# Side-chain changes in a minibinder against a DUF6194 protein

Target, a DUF6194 domain-containing protein from Actinomycetes: MSMDRLLETIRGFDGVLELAPAEGSAFPELAWGDHFFYYAPDGRVPRREQPYATIVTKNYPDDDRCDLDRPDRWRLNIHVGTAAFVELIGENPRTTATPRDHTATDVVIPHPVYRAQGWVSIVNPAARTTELATRLLRQAHDRARHRAERRNDRGHAVGDPDPGGDRSS

Starting 76-residue minibinder: MKTKEELAEEHRADIESMKHAFQLHAELLGYPPDIELEDEFRDEDGDLIRITFKGTKVDEDSPEYTGEVEVEEIEE

The target site combines a nonpolar patch (Leu19, Pro28, Phe36), a loop from Val45 to Gln50, a surface around Arg94, Tyr114 and Gln117, and a helix bearing Arg150, Arg151 and Arg154. The binder meets it mainly with its first helix and first strand.

All structures and binding changes here are computed, and none has been checked by measurement. Each step modifies the best design so far, called the reference, and is compared with it.

## Step 1: D14W and D39R

D14W with D39R is a predicted loss. Binder Asp14 had a salt bridge to target Arg94 and a hydrogen bond to Gln117, while Asp39 only grazed the target. The variant has no reliable pose, so neither the bulky tryptophan nor the added positive charge can be singled out.

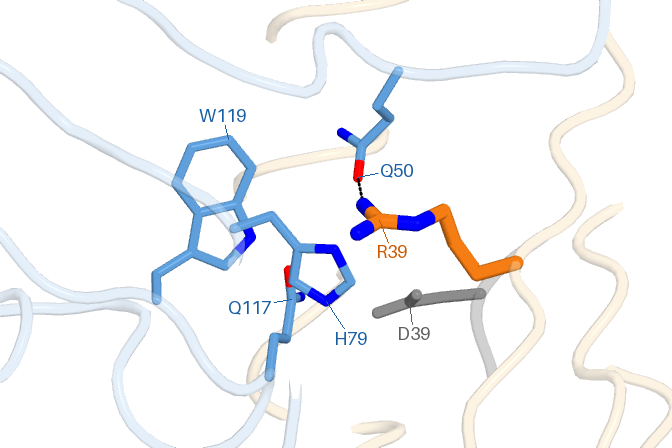
D39R near target Gln50, His79, Gln117 and Trp119, with the old side chain gray, the new one orange and target residues blue. Only one of the repeated predictions is pictured each time, with dashes for its possible hydrogen bonds; some don't hold up in repeat predictions, and the text doesn't count them.

## Step 2: E27Y, P32D and E36Q

These changes are predicted to weaken binding. The original side chains rested on target Pro28, Arg47 and Arg48, respectively. No dependable pose emerges, leaving the cause open, though E36Q does remove a negative charge beside an arginine.

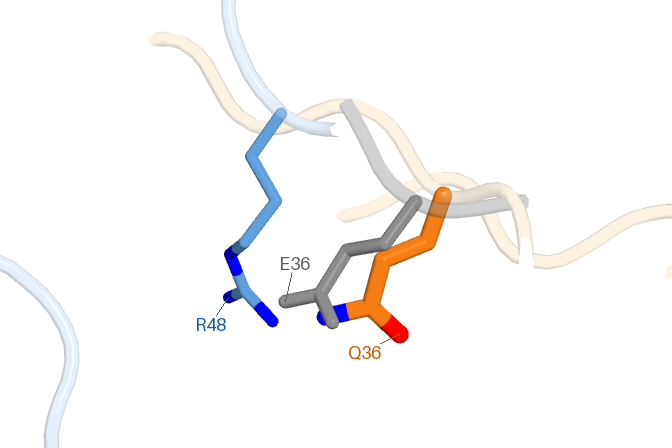
E36Q beside target Arg48.

## Step 3: H25Q and R42Y

With H25Q and R42Y, predicted binding is essentially unchanged. On the helix, His25 hydrogen-bonded to the target's Arg47 backbone; in a shifted pose, Gln25 bonds to the Glu49 backbone instead, perhaps an even trade. Strand position 42 goes from marginal contact to nothing stable. The starting design remains the reference.

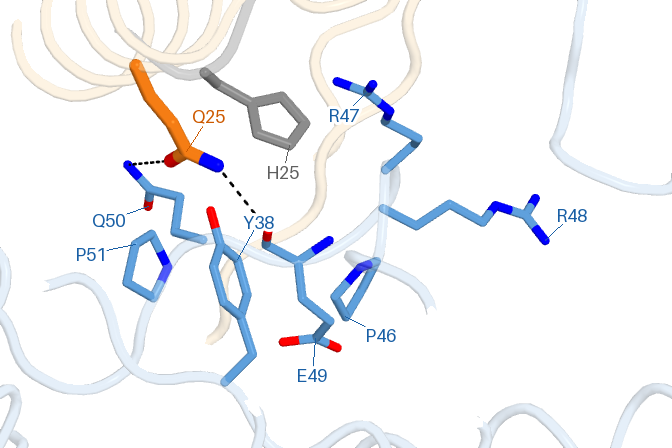
H25Q with target Tyr38 and the stretch from Pro46 to Pro51.

## Step 4: A13D and D39F

A13D with D39F gives a large predicted gain and becomes the reference. Strand residue Asp39 hardly reached the target, whereas Phe39 packs against target Gln50. Binder Met18 and Phe41 pick up target Gln117, although binder His20 leaves Tyr114.

Helix position 13 has no consistent contact before or after. The phenylalanine therefore looks the likelier contributor, plausibly by covering surface that aspartate could not, but it is not tested alone.

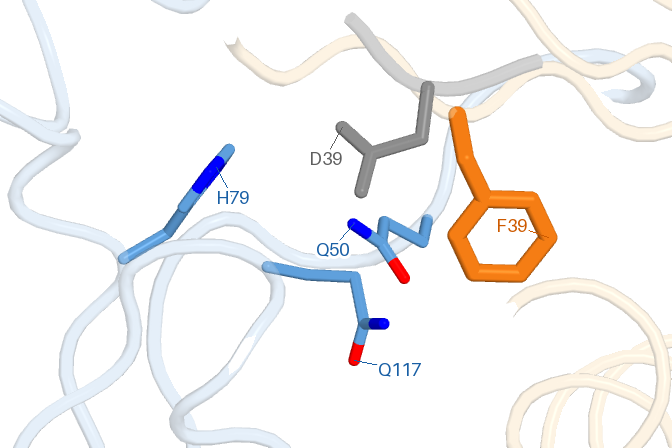
D39F among target Gln50, His79 and Gln117.

## Step 5: L37H and E40R

The modelled interface deteriorates sharply with L37H and E40R. His37 keeps the leucine's packing on target Glu49 and Gln50. Further along the strand, Glu40's salt bridge to target Arg150 gives way to an arginine near target Arg147, Arg151 and Arg154. Binder Glu38 also loses its bridge to Arg154. Charge repulsion is the most natural reading.

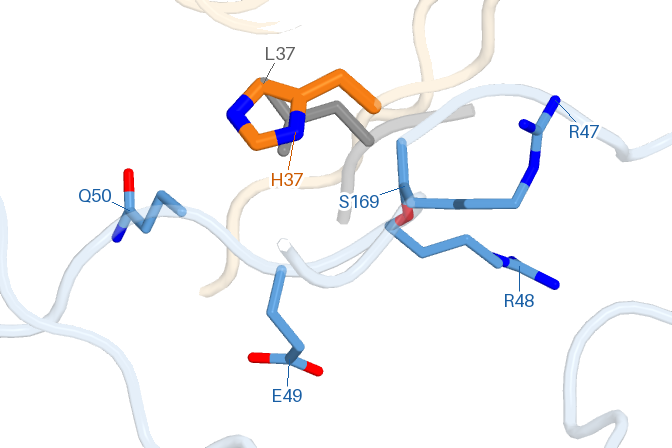
L37H with target Arg47, Arg48, Glu49, Gln50 and Ser169.

## Step 6: H11Y and D14I

The H11Y and D14I variant is a better predicted binder, and both helix changes carry forward. Tyr11 packs on target Arg94, which His11 only brushed. Ile14 exchanges the aspartate's polar bonds for packing on target Arg94 and Ala116.

Binder Asp13 now takes over the Arg94 salt bridge, and the Glu10 backbone hydrogen-bonds to the same arginine. Its charge thus keeps a partner while its long side chain gains cover, which may outweigh lost contacts such as binder Phe39 on target Gln50.

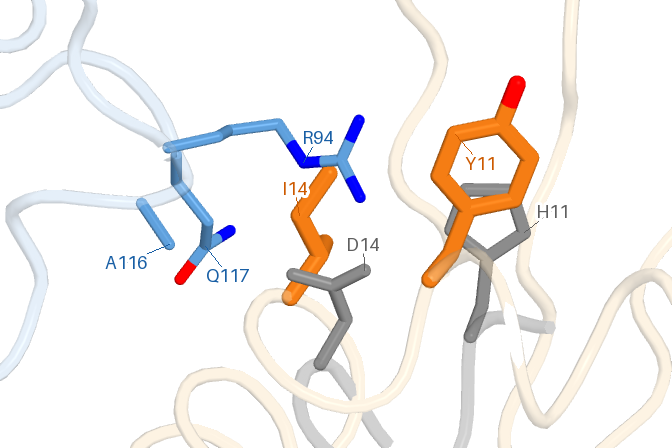
D14I and H11Y with target Arg94, Ala116 and Gln117.

## Step 7: S17K, D34I and E36S

Predicted binding is greatly reduced by S17K, D34I and E36S. The small helix residue Ser17 sat against target Tyr114 and hydrogen-bonded to Gln117. Binder Glu36 paired with target Arg48, and Asp34 was peripheral. Crowding by lysine and loss of the salt bridge are plausible causes, but the new pose is too uncertain to tell.

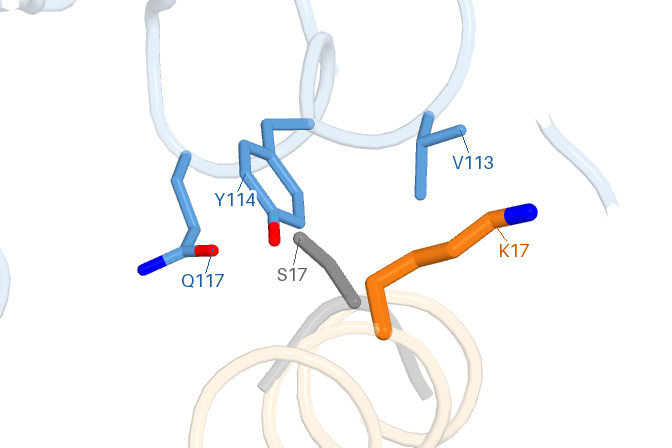
S17K near target Val113, Tyr114 and Gln117, with the variant laid onto the reference pose.

## Step 8: E10Y and P33R

E10Y and P33R make no appreciable difference to predicted binding, and neither is kept. Helix position 10 bonds to target Arg94 through its backbone, which tyrosine does as well as glutamate. Loop position 33 has no lasting contact with either side chain.

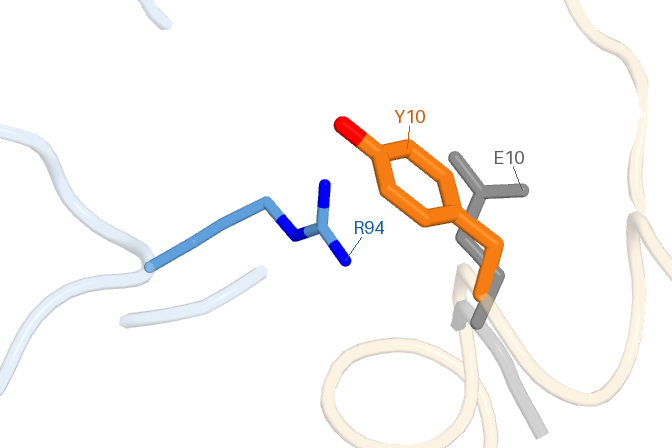
E10Y beside target Arg94.

## Step 9: E10R and L28R

This pair brings a large predicted loss, with no trustworthy pose. Helix residue Leu28 packed on target Leu19 and Phe36, a greasy patch where a charge would probably be costly. Binder Arg10 could also be repelled by target Arg94.

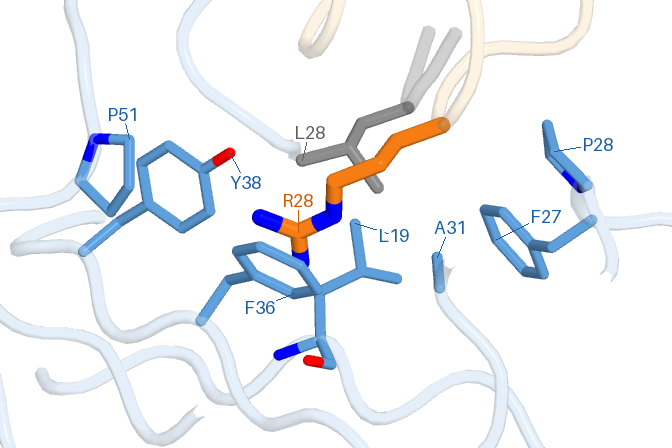
L28R laid onto the reference pose, with target Leu19, Phe27, Pro28, Ala31, Phe36, Tyr38 and Pro51.

## Step 10: M18Y and P33V

M18Y with P33V makes a much poorer predicted binder. Helix residue Met18 scarcely touched target Gln117; Tyr18 packs there and hydrogen-bonds to Gln50. However, binder Asp13 loses its packing on target Ala116, and Ser17 its packing on Gln117. Val33, like the proline, stays off the target. The contacts do not readily explain so large a drop.

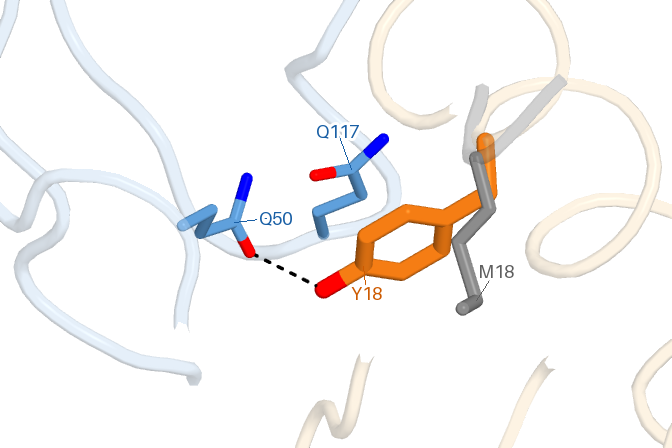
M18Y with target Gln50 and Gln117.

## Step 11: L37S and E38K

L37S and E38K are predicted to weaken binding severely. Strand residue Glu38 made a backbone-to-backbone hydrogen bond with target Arg48 and a salt bridge with Arg151. Lys38 keeps neither and only skims target Pro163, while Ser37 retains Gln50 but loses Glu49. The pose shifts and the helix gives up several contacts, suggesting that this part of the strand anchors the binder.

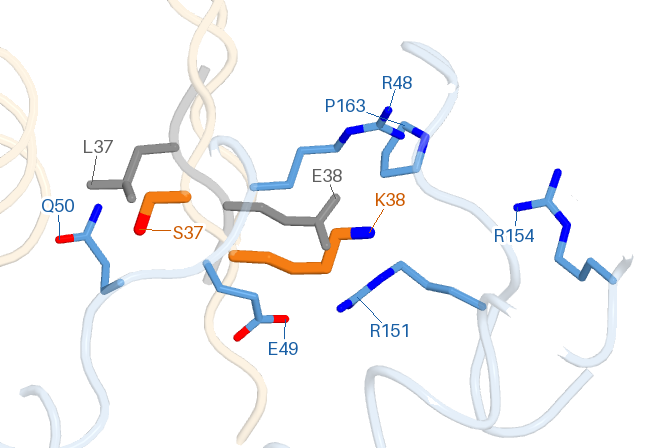
E38K and L37S with target Arg48, Glu49, Gln50, Arg151, Arg154 and Pro163.

## Step 12: E36N, E38A and F39L

Together these strand changes give a steep predicted loss. They remove the acids paired with target Arg48 and Arg151, along with the ring that in this reference lies on His79 and Gln117. No convincing pose is found, so their separate effects are unknown.

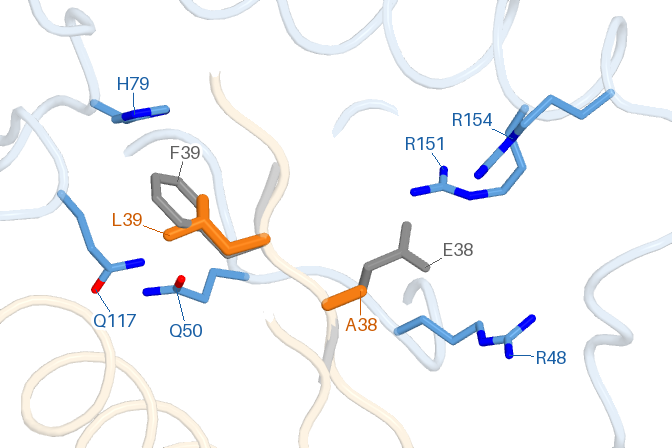
F39L and E38A laid onto the reference pose, with target Arg48, Gln50, His79, Gln117, Arg151 and Arg154.

## Step 13: Y31R and P33V

With Y31R and P33V, the modelled interface deteriorates badly. Loop residue Tyr31 lightly touched target Pro28, whereas Arg31 hydrogen-bonds to the target's Pro46 backbone. The binder shifts, gaining some packing but losing helix contacts with target Gln50, Val113 and Ala116. Val33 again makes no stable contact. Losing the proline might alter the loop, although P33R was tolerated in step 8.

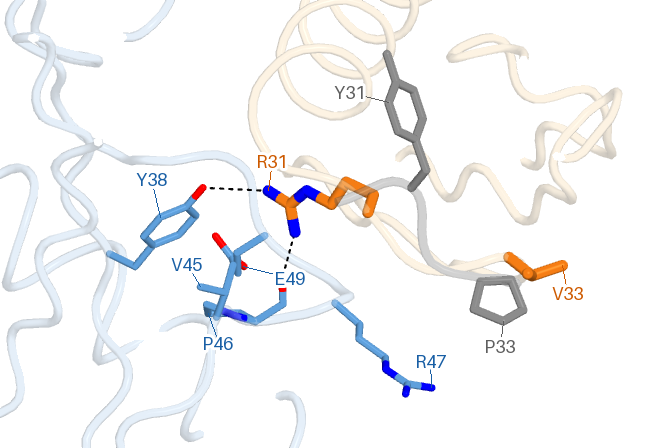
Y31R and P33V with target Tyr38, Val45, Pro46, Arg47 and Glu49, with the old binder laid onto the new pose.

## Step 14: E27F, L28F and E40M

Predicted binding is much reduced with E27F, L28F and E40M. On the binder helix, Phe27 still contacts target Pro28, and Phe28 adds target Phe27 to the leucine's partners. On the strand, Met40 loses the salt bridge to target Arg150 and finds no replacement. The missing acid may be responsible, or the larger ring at 28, since the pose shifts.

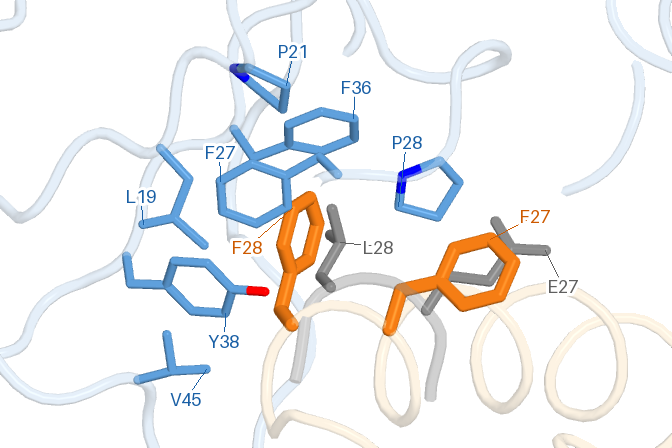
L28F and E27F with target Leu19, Pro21, Phe27, Pro28, Phe36, Tyr38 and Val45.

## Step 15: L24H, H25R and E27F

These helix changes are predicted to strengthen binding and are kept. His24 retains the leucine's contact with target Phe36 and adds Tyr60. Where His25 bonded to the target's Arg47 backbone, Arg25 also reaches the backbone of Pro46 and Glu49; a long hydrogen-bond donor appears to suit this loop. Binder Phe27 extends the packing on target Pro28 to Leu30.

The pose shifts, and binder Glu36 gains a salt bridge to target Arg47. The credit cannot be divided, but E27F's presence here suggests it was not the main problem in step 14.

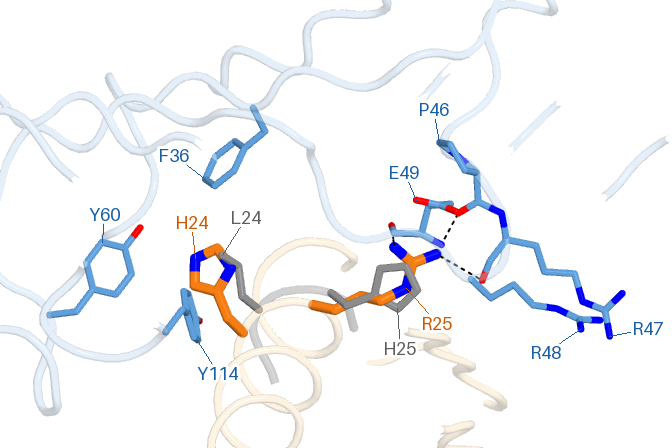
H25R and L24H with target Phe36, Pro46, Arg47, Arg48, Glu49, Tyr60 and Tyr114.

## The best design

The best design carries H11Y, A13D, I14 from D14I, L24H, H25R, E27F and D39F. It is a far better predicted binder than the start, with a confidently modelled interface.

Final sequence: MKTKEELAEEYRDIIESMKHAFQHRAFLLGYPPDIELEFEFRDEDGDLIRITFKGTKVDEDSPEYTGEVEVEEIEE

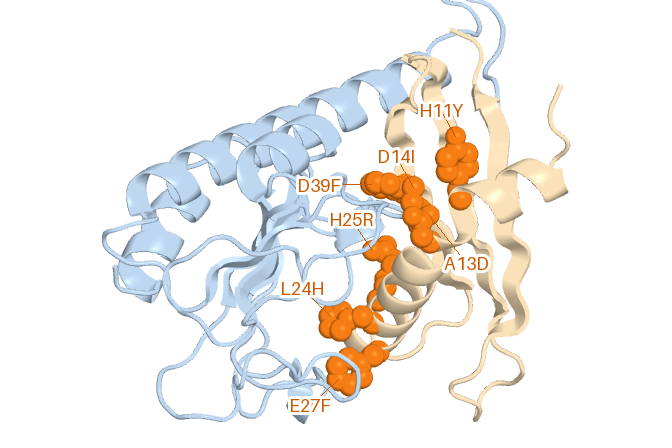
The final complex, with the target pale blue, the binder pale orange and changed side chains as orange spheres.

## What this target wants

The predictions favor acids at binder positions 36, 38 and 40, facing target Arg47, Arg48, Arg150, Arg151 and Arg154, with an aromatic ring at 39 against His79 and Gln117. Around target Arg94, they favor packing from binder Tyr11 and Ile14, with Asp13 supplying the countercharge.

Further along the binder helix, the preferred pattern is a small polar residue at 17, histidine at 24, arginine at 25 for the target loop's backbone, and phenylalanine at 27 with leucine at 28 for the nonpolar patch.

The predictions argue against neutralizing or reversing the strand's acids, and against placing bulky or positive residues at 17 or 28. Because the changes came in groups, these preferences are inferences about each position.